The target is a DUF3572 domain-containing protein from Rhodobacterales. Its binding site is a mostly helical surface with adjoining loops, and the binder is a nanobody of 116 residues.

Target sequence: MLQEEAEIVALNALTWLASEGLLDAFQGATGADRSQIAAAAGQPEFLGAVLDFVLMRDDWVQGVCDAQDLPYEGLLRARAALPGGDLPHWT

Starting nanobody: QLQLVESGGGLVQAGGSLRLSCTASGSFYNAGWFRQGPGKEREFVAYINYDGEYTYYADSVKGRFTISRDNAKNTLYLQMNSLKSEDTAVYYCAAHEEDSPGDLVWGKGTRVTVSS

This is the structural model for those sequences.
Amino acid sequence: MLQEEAEIVALNALTWLASEGLLDAFQGATGADRSQIAAAAGQPEFLGAVLDFVLMRDDWVQGVCDAQDLPYEGLLRARAALPGGDLPHWT
Amino acid sequence: QLQLVESGGGLVQAGGSLRLSCTASGSFYNAGWFRQGPGKEREFVAYINYDGEYTYYADSVKGRFTISRDNAKNTLYLQMNSLKSEDTAVYYCAAHEEDSPGDLVWGKGTRVTVSS
């Protein structure tokens, strides 16, 4: 997956979090307010963090993947194509 | 299959403005603009969701560029203000098909040259 495609997958995921009322949970986990999220959405490193957050819960993964008609492996490939994606994540 | 055609590129002086259009062969879902400068990799510029409620921008264009869409005309726009020589690139639109949002479709690009 190209980084450009992965950026769109992550922006679709961010849009999904916002539309489902889950952006408050993302803000709590990251410490970013709504203006900081909007400012950071153009940064590939931040988009990687959006996918990391979604990957923490199976029900969020399912919702994001269903909204994009994307298989779970596609979400993992998108994470891998963004900065930091080839590094281990803490659990 | 969805087809996308960009237009509105050209030569413009630094500080000028230009409006790009992306006309789609049918309805499309979430969409964005990318650009590729000389000798550079293609980079994200702007994103808009299907109803226009959510927009996101690359830091390098924030406050200068505005993405918009007219779903009645199946058209995506990029208004570019305060252009800089660094904005010189081929600009591509990309969009998801409305019924199959998993696949991203790319236009062929339109060239923008910003002269000092």
């Amino acid at each position: 997956m190209l980084q450009e495609e992965a950026e769109i997958v992550a922006l679709n995921a961010l849009t999904w979090l916002a539309s489902e009322g889950l952006l408050d949970a993302f803000q709590g986990a990251t410490g970013a307010d709504r203006s900081q999220i909007a400012a950071a959405a153009g940064q590939p490193e931040f988009l990687g963090a959006v996918l990391d957050f979604v990957l923490m819960r199976d029900d969020w993964v399912q919702g994001v993947c269903d909204a994009q008609d994307l298989p779970y492996e596609g979400l993992l490939r998108a994470r891998a194509a963004l900065p930091g994606g080839d590094l281990p994540h803490w659990t | 299959q969805l087809q996308l055609v960009e237009s509105g590129g050209g030569l413009v002086q630094a500080g000028g403005s230009l409006r790009l259009s992306c006309t789609a062969s049918g309805s499309f879902y979430n969409a964005g603009w990318f650009r590729q400068g000389p000798g550079k990799e293609r980079e994200f510029v702007a994103y808009i969701n299907y109803d226009g409620e959510y927009t996101y921008y690359a830091d390098s264009v924030k406050g200068r560029f505005t993405i918009s869409r007219d779903n009645a005309k199946n058209t995506l726009y990029l208004q570019m203000n305060s252009l800089k020589s660094e904005d010189t690139a081929v600009y591509y639109c990309a969009a998801h098909e409305e019924d199959s949002p998993g696949d991203l479709v790319w236009g062929k690009g339109t060239r923008v040259t910003v002269s000092s």

Numbering runs sequentially along each chain rather than following an antibody scheme. The target presents nonpolar I8, L11, L14 and A18 alongside polar N12 and T15, with acidic groups at E4, E5 and D69. All structures and binding effects here come from computation, not measurement. Each design swaps nanobody residues in the incumbent, the best design so far.

## Design 1: Y54I

The Y54I variant's predicted affinity is lower than the incumbent's. Y54 rests against target T15 and A18, whereas isoleucine leaves the nanobody without a reliable pose. The shorter, branched side chain may cover this patch poorly.

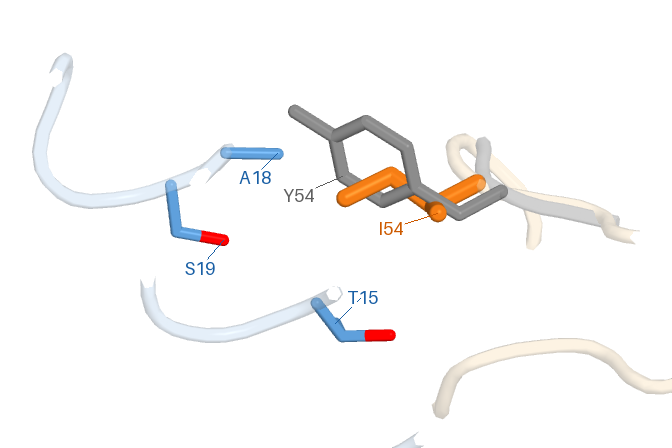
Y54I beside target T15, A18 and S19, with the old side chain gray, the new one orange and target residues blue. In every panel, a dashed line is a polar contact in that particular model; some don't hold up in repeat predictions, and the text doesn't count them.

## Design 2: H96A

H96A is predicted to make the nanobody a far weaker binder. Histidine touches target I8 and hydrogen-bonds to N12; with alanine, no dependable pose emerges. A methyl group cannot form that bond, which may explain the loss.

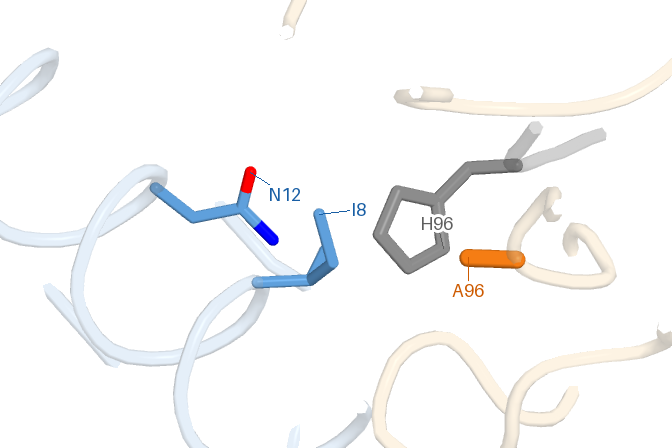
H96A near target I8 and N12.

## Design 3: Y29F and L104Y

After Y29F and L104Y, modelled affinity is reduced. Position 29, previously without a steady partner, now meets target A67 and Q68. Y104 keeps leucine's contacts with target E5 and I8, adds V9 and hydrogen-bonds to N12, while binder W106 gains a hydrogen bond to target E5.

However, binder R42 loses its salt bridge to target E4, and binder H96 leaves target I8. These losses may outweigh the gains, though neither swap can be singled out.

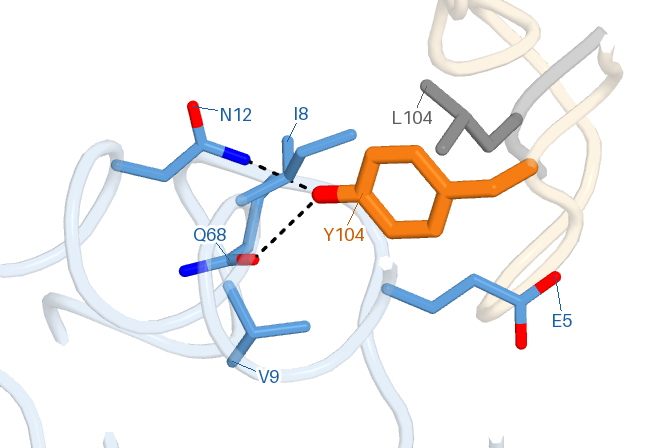
L104Y among target E5, I8, V9, N12 and Q68.

## Design 4: G102L

For predicted binding, G102L is highly detrimental. Glycine only grazes target D69, and the leucine variant cannot be placed with confidence. A bulky hydrocarbon may fit badly beside this acidic loop residue.

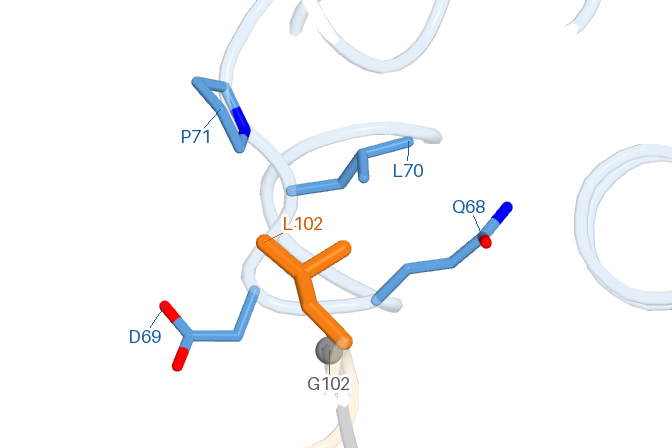
G102L laid onto the incumbent's pose, near target Q68, D69, L70 and P71.

## Design 5: Y54S

With Y54S, the complex is expected to form far less readily. Serine is probably too small to replace the ring against target T15 and A18, and the pose becomes uncertain.

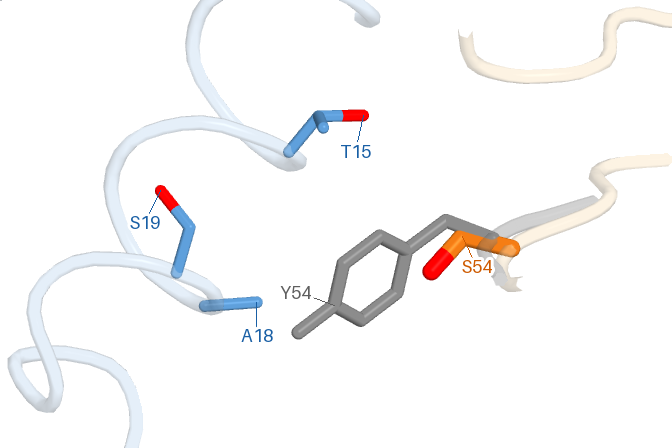
Y54S laid onto the incumbent's pose, beside target T15, A18 and S19.

## Design 6: Y54F

The prediction is that Y54F greatly weakens binding. Phenylalanine keeps the ring that meets target T15 and A18, yet yields no convincing pose. This implicates tyrosine's hydroxyl, but Y54 shows no hydrogen bond to the target in the incumbent, so the contacts do not explain the loss.

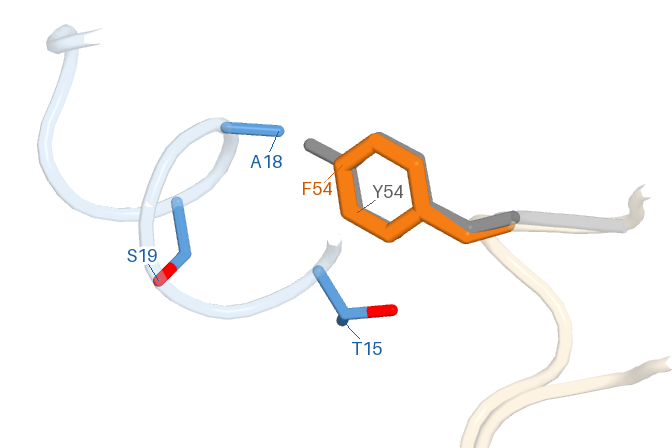
Y54F beside target T15, A18 and S19.

## Design 7: Y47N

The Y47N variant's computed affinity is far below the incumbent's. Y47 lies against target L11 and N12 and hydrogen-bonds to N12 and T15. Asparagine, though polar, probably lacks the reach and surface to do both jobs, and no settled pose results.

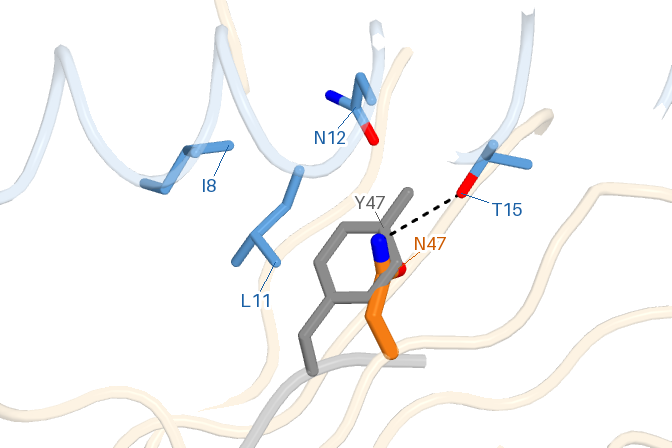
Y47N near target I8, L11, N12 and T15.

## Design 8: N49S and L104M

Together, N49S and L104M are predicted to make binding much weaker. In the incumbent, N49 touches target T15, and L104 touches target E5 and I8; the variant's placement is unclear. Either the shorter serine or the more flexible methionine could loosen the fit.

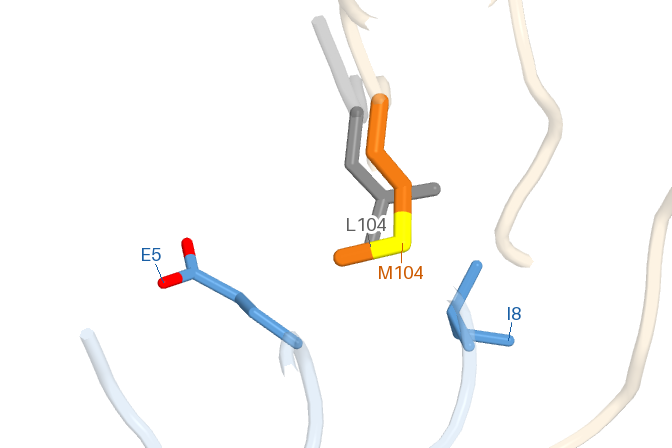
L104M beside target E5 and I8.

## Design 9: Y56R

After Y56R, modelled affinity is sharply reduced. Tyrosine covers target L11, L14 and A41, while arginine gives no trustworthy pose. This nonpolar patch probably offers little compensation for burying a charge.

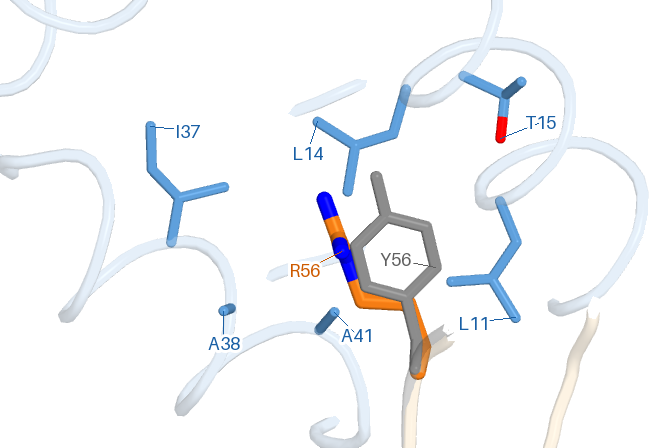
Y56R laid onto the incumbent's pose, near target L11, L14, A38 and A41.

## Design 10: Y56M and S100N

The pair Y56M and S100N is strongly detrimental to computed binding, and the pose is unresolved. Methionine removes the ring from target L11, L14 and A41, whereas binder S100 only brushes target D69 in the incumbent. Losing the ring is a plausible cause, but the effects are not separated.

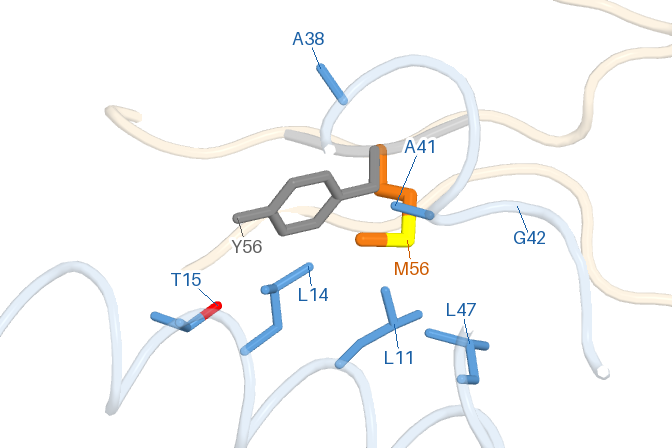
Y56M laid onto the incumbent's pose, near target L11, L14, A38 and A41.

## Design 11: P101R and G102S

With P101R and G102S, the complex is expected to form more readily. Proline contacts target Q68 and D69, and arginine retains Q68. Serine extends glycine's faint contact with target D69 to Q68 and L70. Elsewhere, binder Y54 gains a hydrogen bond to the backbone of target S19.

Replacing proline and glycine changes a loop's preferred shapes, which may reseat the nanobody. Both swaps are carried forward, and this design replaces the starting nanobody as incumbent.

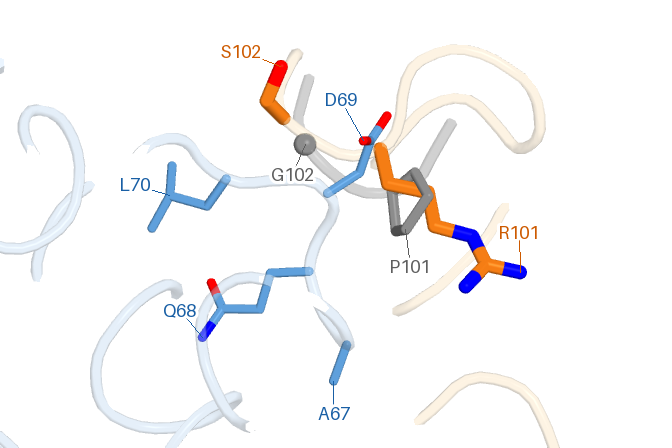
P101R and G102S beside target A67, Q68, D69 and L70.

## Design 12: Y54S

On this background, the prediction is that Y54S severely weakens binding. Y54 now touches target T15, A18 and S19 and bonds to the S19 backbone. Serine presumably cannot span that distance, and again no reliable pose appears.

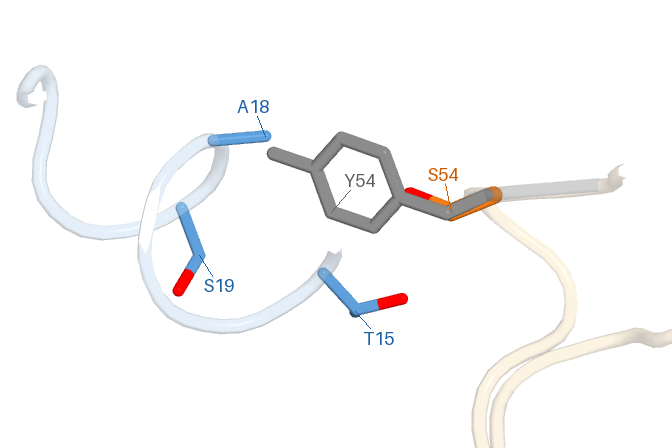
Y54S laid onto the incumbent's pose, near target T15, A18 and S19.

## Design 13: H96N

The H96N variant's predicted affinity is far higher than the incumbent's. Asparagine keeps the hydrogen bond to target N12 but gives up contact with I8, and binder Y54 loses its bond to target S19.

Read alongside H96A, this suggests that position 96 needs a polar partner for target N12 and suits a compact one. The contacts alone do not account for so large a gain. H96N joins the incumbent.

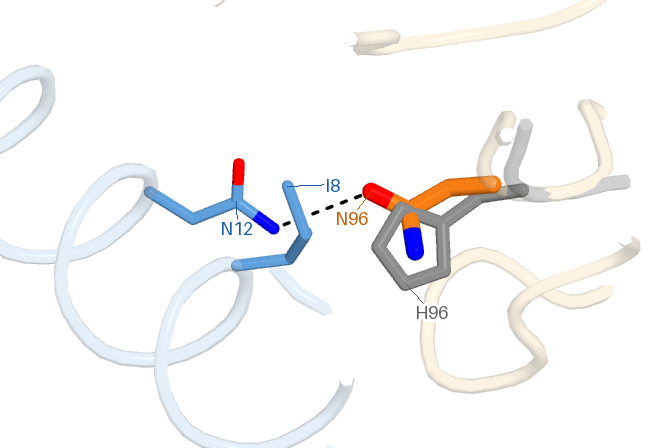
H96N near target I8 and N12.

## Design 14: N49D and S102T

After N49D and S102T, computed affinity is reduced. Aspartate still touches target T15 but introduces a charge. In the current incumbent, S102 makes a backbone-to-backbone hydrogen bond with target Q68, bonds to the D69 backbone and rests on L70. Threonine keeps only the L70 contact, although binder R101 gains a hydrogen bond to the backbone of target A67. Either the charge or the lost bonds could be responsible.

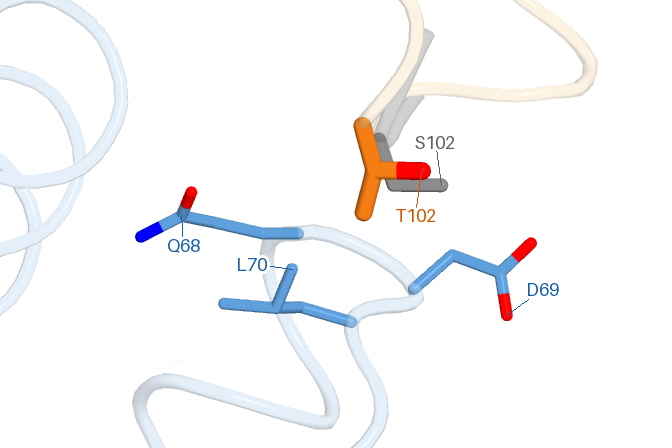
S102T beside target Q68, D69 and L70.

## Design 15: Y54I

For predicted binding, Y54I is now highly detrimental. Isoleucine retains target T15 but loses A18 and S19, and the salt bridge from binder R42 to target E4 disappears. Tyrosine's reach may help seat the wider interface.

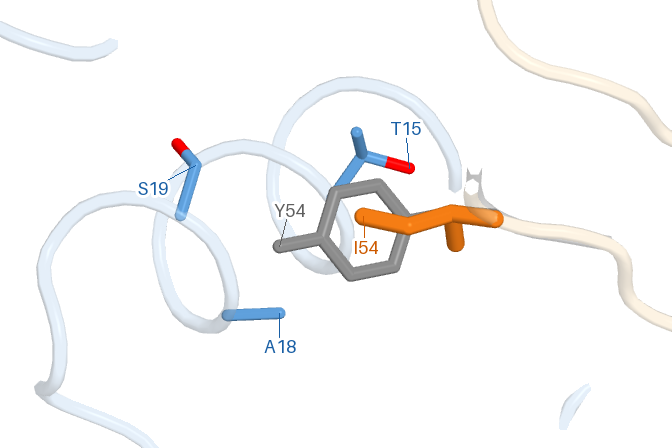
Y54I beside target T15, A18 and S19.

## Design 16: Y54I and S102N

With Y54I and S102N, the complex is expected to form less readily. I54 again reaches only target T15. N102 preserves serine's hydrogen bonds and its contact with target L70, and also leans on D69. The loss is milder than with Y54I alone, suggesting partial compensation by S102N, but neither swap is kept.

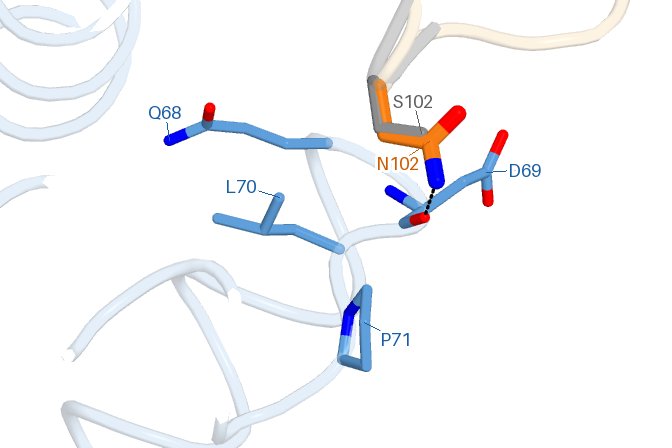
S102N near target Q68, D69, L70 and P71.

## Design 17: Y56W

The prediction is that Y56W strengthens binding. Tryptophan keeps target L11, L14 and A41, extends to A38 and hydrogen-bonds to T15. Binder Y47 also gains packing against target T15. Given the results with arginine and, less conclusively, methionine, a broad aromatic face appears to suit this patch. The swap is kept.

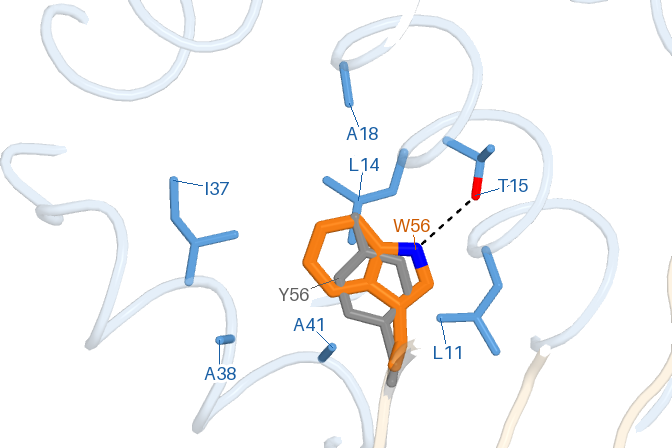
Y56W among target L11, L14, T15, A38 and A41.

## The resulting nanobody

The best design overall is design 17, which carries Y56W, H96N, P101R and G102S. It is predicted to bind far better than the starting nanobody, and its interface is modelled with confidence.

Final sequence: QLQLVESGGGLVQAGGSLRLSCTASGSFYNAGWFRQGPGKEREFVAYINYDGEYTWYADSVKGRFTISRDNAKNTLYLQMNSLKSEDTAVYYCAANEEDSRSDLVWGKGTRVTVSS

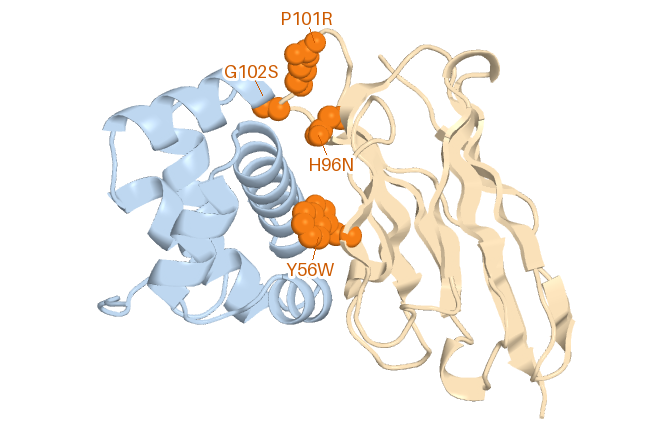
The whole final complex, with the target pale blue, the binder pale orange and side chains that differ from the start as orange spheres.

## What the target wants

The predictions favor aromatic side chains with hydrogen-bonding groups over the helical surface: binder Y47 at target L11, N12 and T15, binder Y54 at target T15, A18 and S19, and binder W56 at target L11, L14, A38 and A41. They also favor compact, polar N96 opposite target N12, and R101 paired with S102 along target Q68 to L70.

Binder N30, F34, F44, N49, L104 and W106 supply further contacts, and R42 forms a salt bridge with target E4, though none is tested alone. The swaps to avoid, by these predictions, are those that shrink Y47 or Y54, remove even the hydroxyl of Y54, put arginine at 56, take hydrogen bonding away from 96, or place a bulky nonpolar residue such as leucine at 102.